Designing a minibinder against a PRC-barrel domain protein

The target is a PRC-barrel domain containing protein from unclassified Alphaproteobacteria.

Target sequence: MPSAKLRAATILHAFERAEAELVGKAVVLTDGKAGTVESVSLDELHGLRISIAGHDGKWPVSTIKLVQK

Starting binder sequence: EEEEEDDEAVLKRTAAVLTLAAILIKGGEEAAERYLASNDDDDADDILELARELKEAMSPDDIDAIRNIGPGVDILSAIKSALRSIINDDD

Predicted starting complex, target first:
């Protein structure tokens, strides 16, 4: 039976790896604006959102498109 | 041949588990069920099971820390800290 320790480790490590690969990437928002991912945030009302360098808002990750690797 | 996990997909899936754990902590089971019902995720039952297990493993102090964060305020650091505590909780 997998332990909560193993599950927590799997989830945290996968999240942090994916987060690290996303921060710094160029993205295009649904309104056509482009920017660089500055950070991610998470809350219980909105789930995962990102902040874009030079912009004040936060965007659901589903509303952005990666421009390149 | 290249077989790489899509980082966006991994992030979204892991974030769904963490978000649901936060919903369970702050809003209870009914709020979590509403969240899942509004998402067309084929893995919804698996995500909920994981979120429950993570919440069940958290210390009361970590639960309180998350609950004390206001609605819609970024909880990522707090939930990461709670997970780290679970991972290291053999002391």
């Amino acid at each position: 039976m997998p332990s909560a320790k193993l599950r927590a480790a799997t989830i945290l490590h996968a999240f942090e790896r994916a987060e690290a690969e996303l921060v710094g990437k160029a993205v295009v928002l649904t309104d056509g604006k482009a920017g660089t991912v500055e950070s991610v945030s998470l809350d219980e009302l909105h789930g995962l959102r990102i902040s874009i360098a030079g912009h004040d808002g936060k965007w659901p990750v589903s509303t952005i498109k990666l421009v390149q690797k | 041949e290249e077989e790489e996990e899509d980082d966006e997909a991994v992030l979204k899936r892991t974030a769904a588990v963490l978000t649901l754990a936060a919903i369970l902590i702050k809003g209870g089971e009914e709020a979590a069920e509403r969240y899942l019902a509004s998402n067309d995720d084929d893995d919804a039952d698996d995500i909920l099971e994981l979120a429950r297990e993570l919440k069940e493993a958290m210390s009361p102090d970590d639960i309180d820390a998350i609950r004390n964060i206001g609605p819609g305020v970024d909880i990522l650091s707090a939930i990461k800290s709670a997970l780290r505590s679970i991972i290291n909780d053999d002391d």

Every structure here is computed rather than measured, and the effect of each swap is inferred from how a prediction rates the interface.

The first step makes the binder swaps T14S and E33L. T14, in helix 1, rests against the target's I11, A14 and F15, while E33, in helix 2, has no lasting contact. The variant ranks about level with the start, which remains the running best. Serine keeps only the contact with target F15, so the threonine's extra methyl group seems dispensable in this setting.

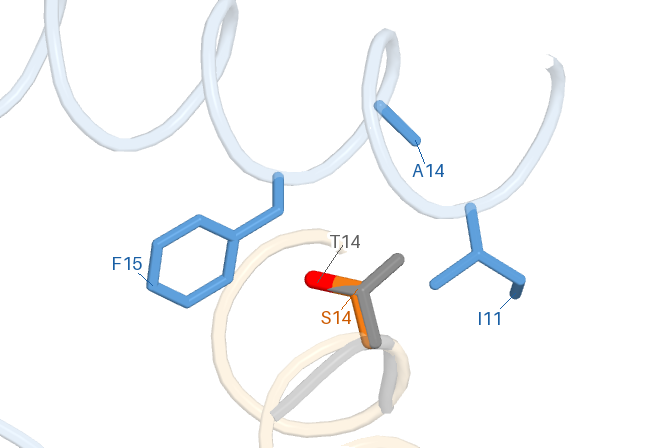
T14S beside target I11, A14 and F15, with the old side chain in gray, the new one in orange and target residues in blue. In every panel, a dashed line is a polar contact in that particular model; the discussion ignores those that don't recur across predictions.

Step 2 combines D7S, T14S, A15G and L20A, all in helix 1. D7 forms a salt bridge with target R17 but also lies against the like-charged E21. Binder A15 touches target L48, and binder L20 has no regular partner. The ranking hardly moves, and nothing is kept. S7 meets target A18 and hydrogen-bonds to E21, so relief from repulsion may offset the lost salt bridge.

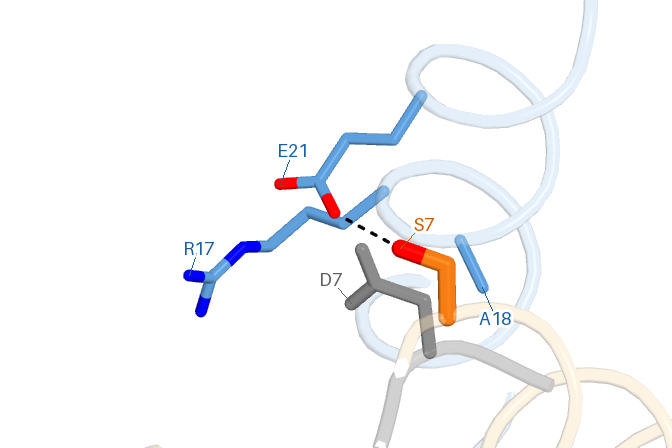
D7S with target R17, A18 and E21.

Next come V10L, A15R, E53D and L76Q. V10 touches target A14 and A18, A15 meets target L48, and E53, in helix 3, pairs with target R7. L76, in helix 5, nestles among target F15, V40 and L42. This set ranks worse and is dropped. The shorter D53 loses target R7, and Q76 hydrogen-bonds to the backbone of target V40 but no longer packs against L42. A polar amide probably suits that greasy patch poorly, though any of the swaps could contribute.

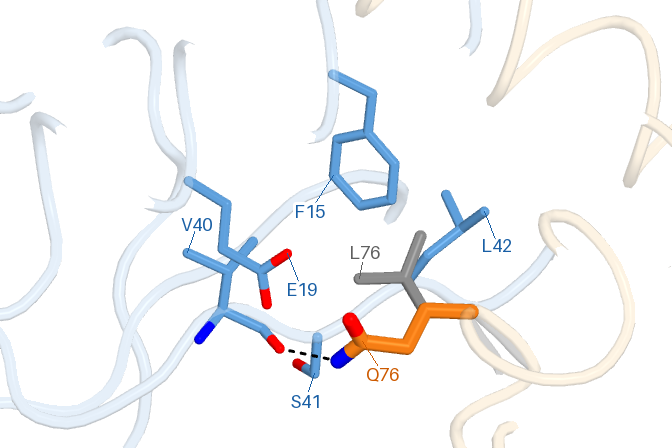
L76Q among target F15, V40 and L42.

Step 4 tries E5P, D74E, L76F and I87V. E5 only grazes target R17, while the loop residue D74 lies against target S41 and hydrogen-bonds to the backbone of L42. Binder L76 fills the patch just described, and I87 covers target A8, A9 and L12. Together the swaps are expected to hurt. E74 loses the hydrogen bond, F76 trades target V40 for E19, and V87 falls short of target L12. Keeping a residue's chemical class may not be enough where its reach and shape matter.

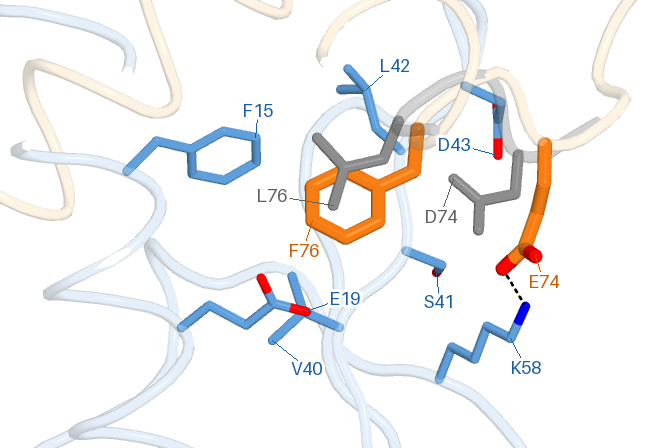
L76F and D74E near target F15, E19, V40, S41 and L42.

The fifth step brings E8D, E33A, D74N and I75M. E8 skims target V61, and E33 has no steady partner. Beside D74 and its hydrogen bond, I75 pairs backbone to backbone with target L42 and touches L42 and D43. The result is essentially a tie, so the start stays. N74 and M75 preserve both hydrogen bonds, which suggests that position 74 needs a polar group of suitable length more than a negative charge.

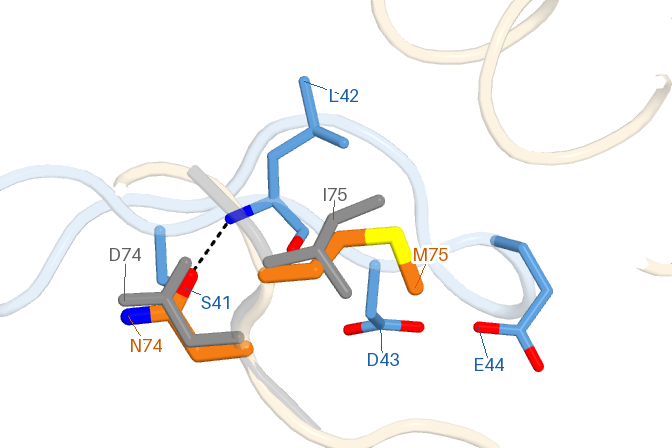
I75M and D74N along target S41, L42, D43 and E44.

In step 6 the swaps are E1S and D7M. E1, at the binder's tip, makes no sustained contact, and D7 sits between the attraction of target R17 and the repulsion of E21. The pair ranks better and becomes the running best. M7 gives up the salt bridge and lies across target A18, E21 and L22. Since S1 remains unengaged, the likelier cause is nonpolar packing in place of an awkward charge at position 7, although that swap is not tested alone.

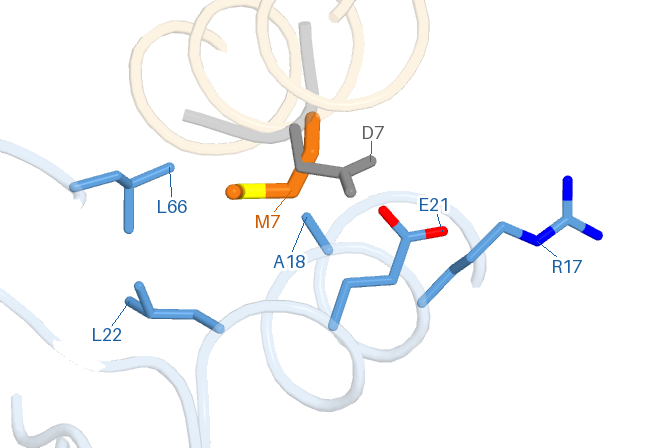
D7M beside target R17, A18, E21 and L22.

Step 7 makes A15G by itself, removing the methyl group that touches target L48. It is expected neither to help nor to hurt, and is set aside. Glycine only brushes target F15, L42 and L48, so the alanine's contact appears to be worth little.

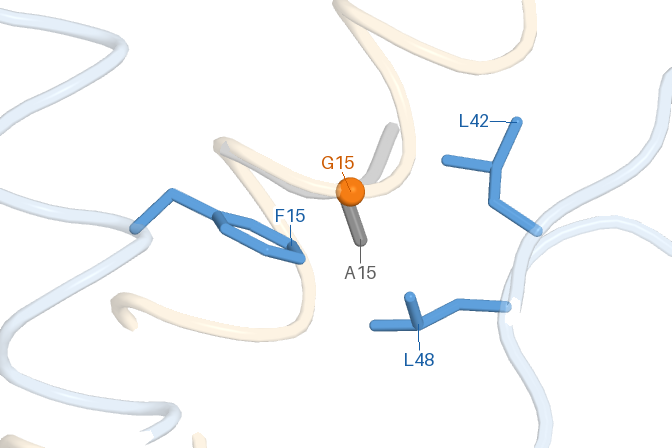
A15G facing target F15, L42 and L48.

K26Y, L50K, V73E and K80A make up step 8. K26 forms a salt bridge with target E44, L50 leans on target R7, and V73 grazes target L42 and D43. K80 lies over target L12 and F15 and pairs with the acids E16 and E19. The variant ranks worse than the running best. Y26 and A80 cannot form those salt bridges, and K50 puts a positive charge beside target R7. Poorer charge matching is a plausible explanation, with no single swap isolated.

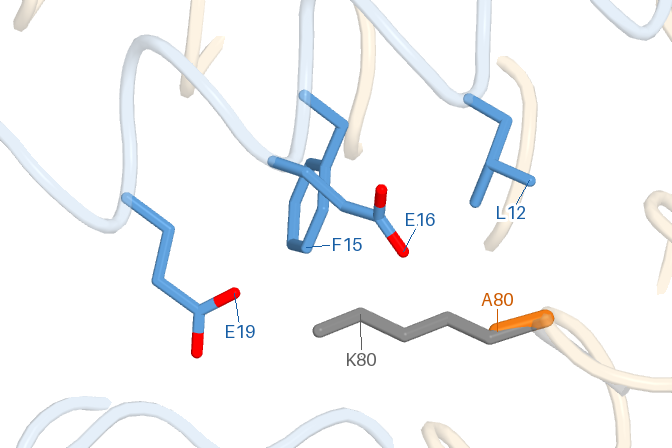
K80A with target L12, F15, E16 and E19.

Step 9 introduces L11Y, G72T, R84L and D90Q. L11 sits among target F15, A18 and L48, and the backbone of G72 hydrogen-bonds to target E44. R84 pairs with target E16, while D90 now only skims target K5. This combination is expected to hurt badly. Y11 touches more of the target, including L22 and V61, but binder M7 loses its hold on L22. The hydrogen bond from position 72 disappears, as do the salt bridges to target E16. The tyrosine may crowd its neighbors, and the polar losses could matter just as much.

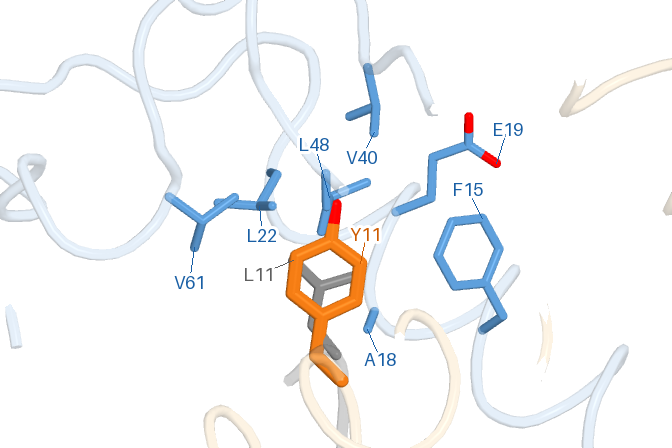
L11Y amid target F15, A18, E19, L22, L48 and V61.

The tenth step applies K26D, E53Q, P71A and D74M. K26 and E53 form salt bridges with target E44 and R7 respectively, P71 brushes target E44 and L45, and D74 bonds to the backbone of target L42. The design ranks far worse. The prediction cannot place this binder reliably, so its new contacts are unknown. On chemical grounds, an acid facing target E44 and a methionine unable to replace the aspartate's hydrogen bond are both suspects.

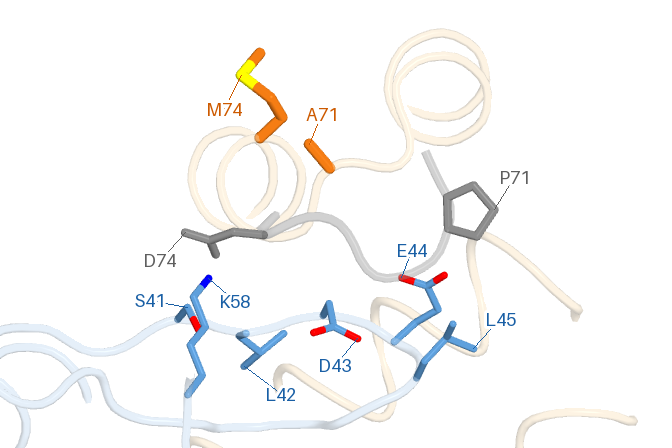
D74M and P71A, laid onto the earlier design's pose, near target S41, L42, E44 and L45.

Step 11 tests D89A, in the binder's tail, where the backbone hydrogen-bonds to target K5. The ranking is practically unchanged, and the swap is not kept. Alanine makes the same bond, as one would expect of a contact that does not use the side chain.

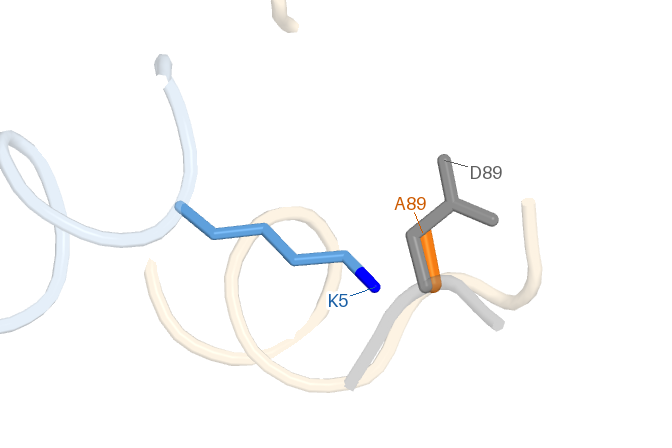
D89A next to target K5.

Step 12 joins E2N and E53S to A15G and D89A. E2 has no regular contact, E53 pairs with target R7, A15 touches target L48, and the backbone of D89 bonds to target K5. The set is expected to help, and all four swaps enter the running best. S53 replaces the salt bridge with a hydrogen bond to target R7, against which binder L54 now also packs. A15G and D89A were each neutral alone, which points toward the serine, but E2N or a joint effect cannot be excluded.

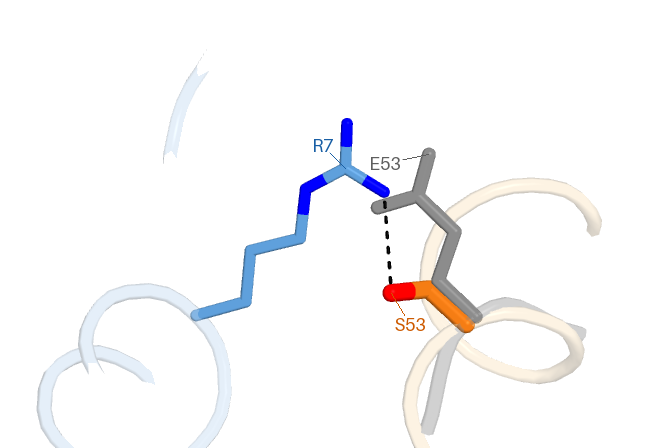
E53S beside target R7.

In step 13 the only swap is E8M, at a helix 1 position that has no steady contact in the running best. It ranks better and is carried forward. M8 reaches target I64, while binder L11 and K12 pick up contacts with target E19 and V61 respectively. Here the credit belongs to a single swap. A long, flexible, nonpolar side chain probably extends the hydrophobic surface next to binder M7, in a way that neither glutamate nor aspartate can.

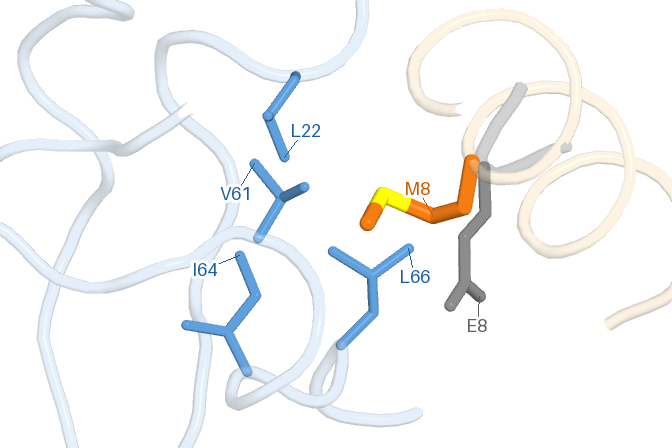
E8M near target L22, V61, I64 and L66.

Step 14 pairs M7V with L11S. M7 spans target A18, E21 and L22, and L11 is lodged against target F15, A18, E19 and L48. The change is expected to hurt and is discarded. V7 retains the methionine's partners, whereas S11 scarcely reaches the target. The loss of leucine's nonpolar bulk is therefore the more likely cause.

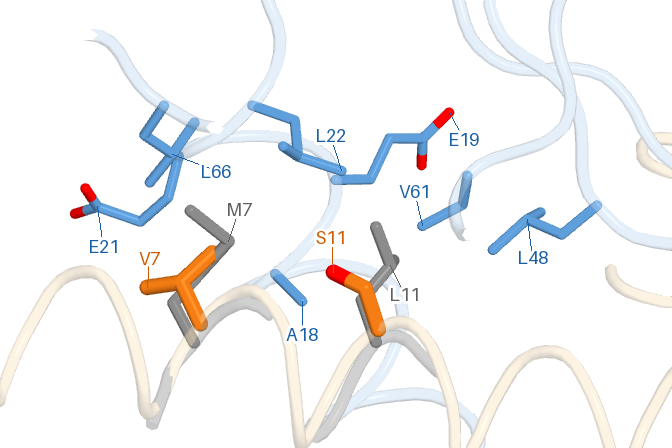
L11S and M7V with target A18, E19, E21, L22 and L48.

G70Y and I87W follow in step 15. G70, in a loop, grazes target E44, and I87 covers target A8, A9 and L12. This variant ranks worse. Y70 finds no lasting partner. W87 keeps the isoleucine's contacts and adds target K5, but the backbone of binder A89 loses its hydrogen bond to that lysine. The large ring may unsettle the end of helix 5, though this step alone cannot separate the swaps.

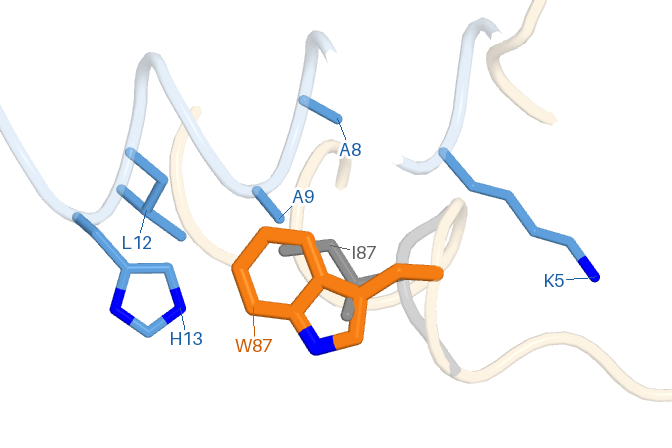
I87W against target K5, A8, A9 and L12.

Step 16 makes G70Y alone, replacing the same glycine at the edge of target E44. It ranks on a par with the running best, which stays. The tyrosine again has no steady contact. Its neutrality suggests that the tryptophan, alone or in combination, caused the previous decline. The salt bridge between binder K26 and target E44 also lapses here at no evident cost.

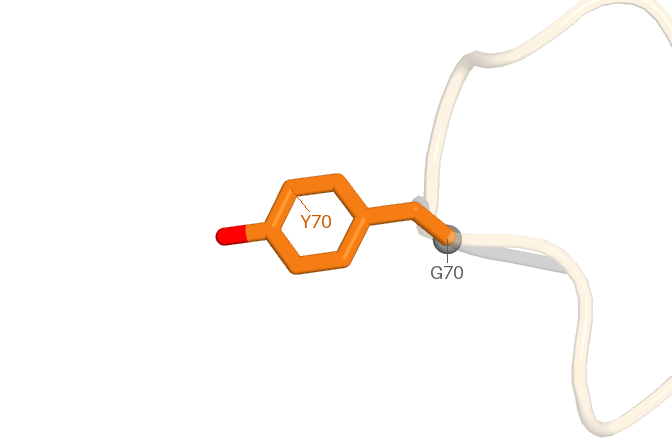
G70Y, with no target residue close enough to be drawn.

Step 17 combines M7S, V73A, D74F and R84S. M7 lies across target A18, E21 and L22, and V73 skims target L42 and D43. D74 bonds to the backbone of target L42, and R84 pairs with target E16. The outcome is a far worse ranking. S7 hydrogen-bonds to target E21 but loses L22, F74 disengages, and S84 forms no salt bridge. Binder V17 and L18 also lose target I11. Weakening several separate anchors at once probably accounts for the size of the drop.

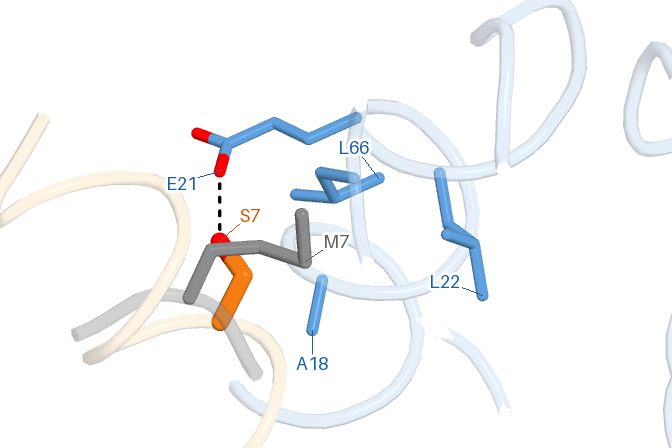
M7S beside target A18, E21 and L22.

Step 18 tries E49V, at a helix 3 position that just brushes target M1. No real change is predicted, and the swap is left out. V49 makes no sustained contact, consistent with a position on the fringe of the interface.

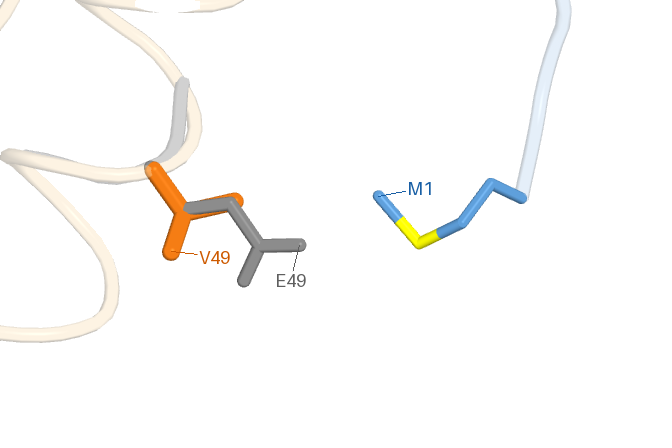
E49V near target M1.

The overall best is the design from step 13, which carries E1S, E2N, D7M, E8M, A15G, E53S and D89A. It ranks far better than the start, and its interface is predicted with confidence.

Final binder sequence: SNEEEDMMAVLKRTGAVLTLAAILIKGGEEAAERYLASNDDDDADDILELARSLKEAMSPDDIDAIRNIGPGVDILSAIKSALRSIINADD

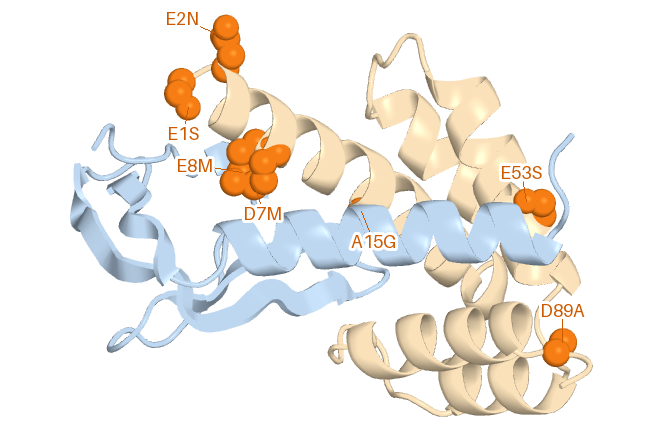
The whole final complex, with the target in pale blue, the binder in pale orange and the side chains that differ from the start as orange spheres.

Against this target, the predictions favor a nonpolar face on binder helix 1. Methionines at 7 and 8 reach target L22 and I64, while binder L11 and L18 cover the surface around target F15. On helix 5, they favor medium-sized aliphatic side chains, as in L76 and I87. Every variant with an aromatic ring at 11, 76 or 87, or a polar residue at 11 or 76, ranks worse, though always in company with other swaps.

Around that core, the favored designs keep the binder's loop hydrogen-bonded to the backbone of target L42, through the backbone at 75 and aspartate or asparagine at 74. They hold positive charges at 80 and 84 facing target E16, with K80 also reaching target E19, and they accept a small hydrogen-bonding serine at 53 beside target R7. Positions 15, 49, 70 and 89 tolerate the single swaps tried. The predictions argue against longer or nonpolar side chains at 74, a positive charge next to target R7, and stripping the basic residues from the contact face of helix 5.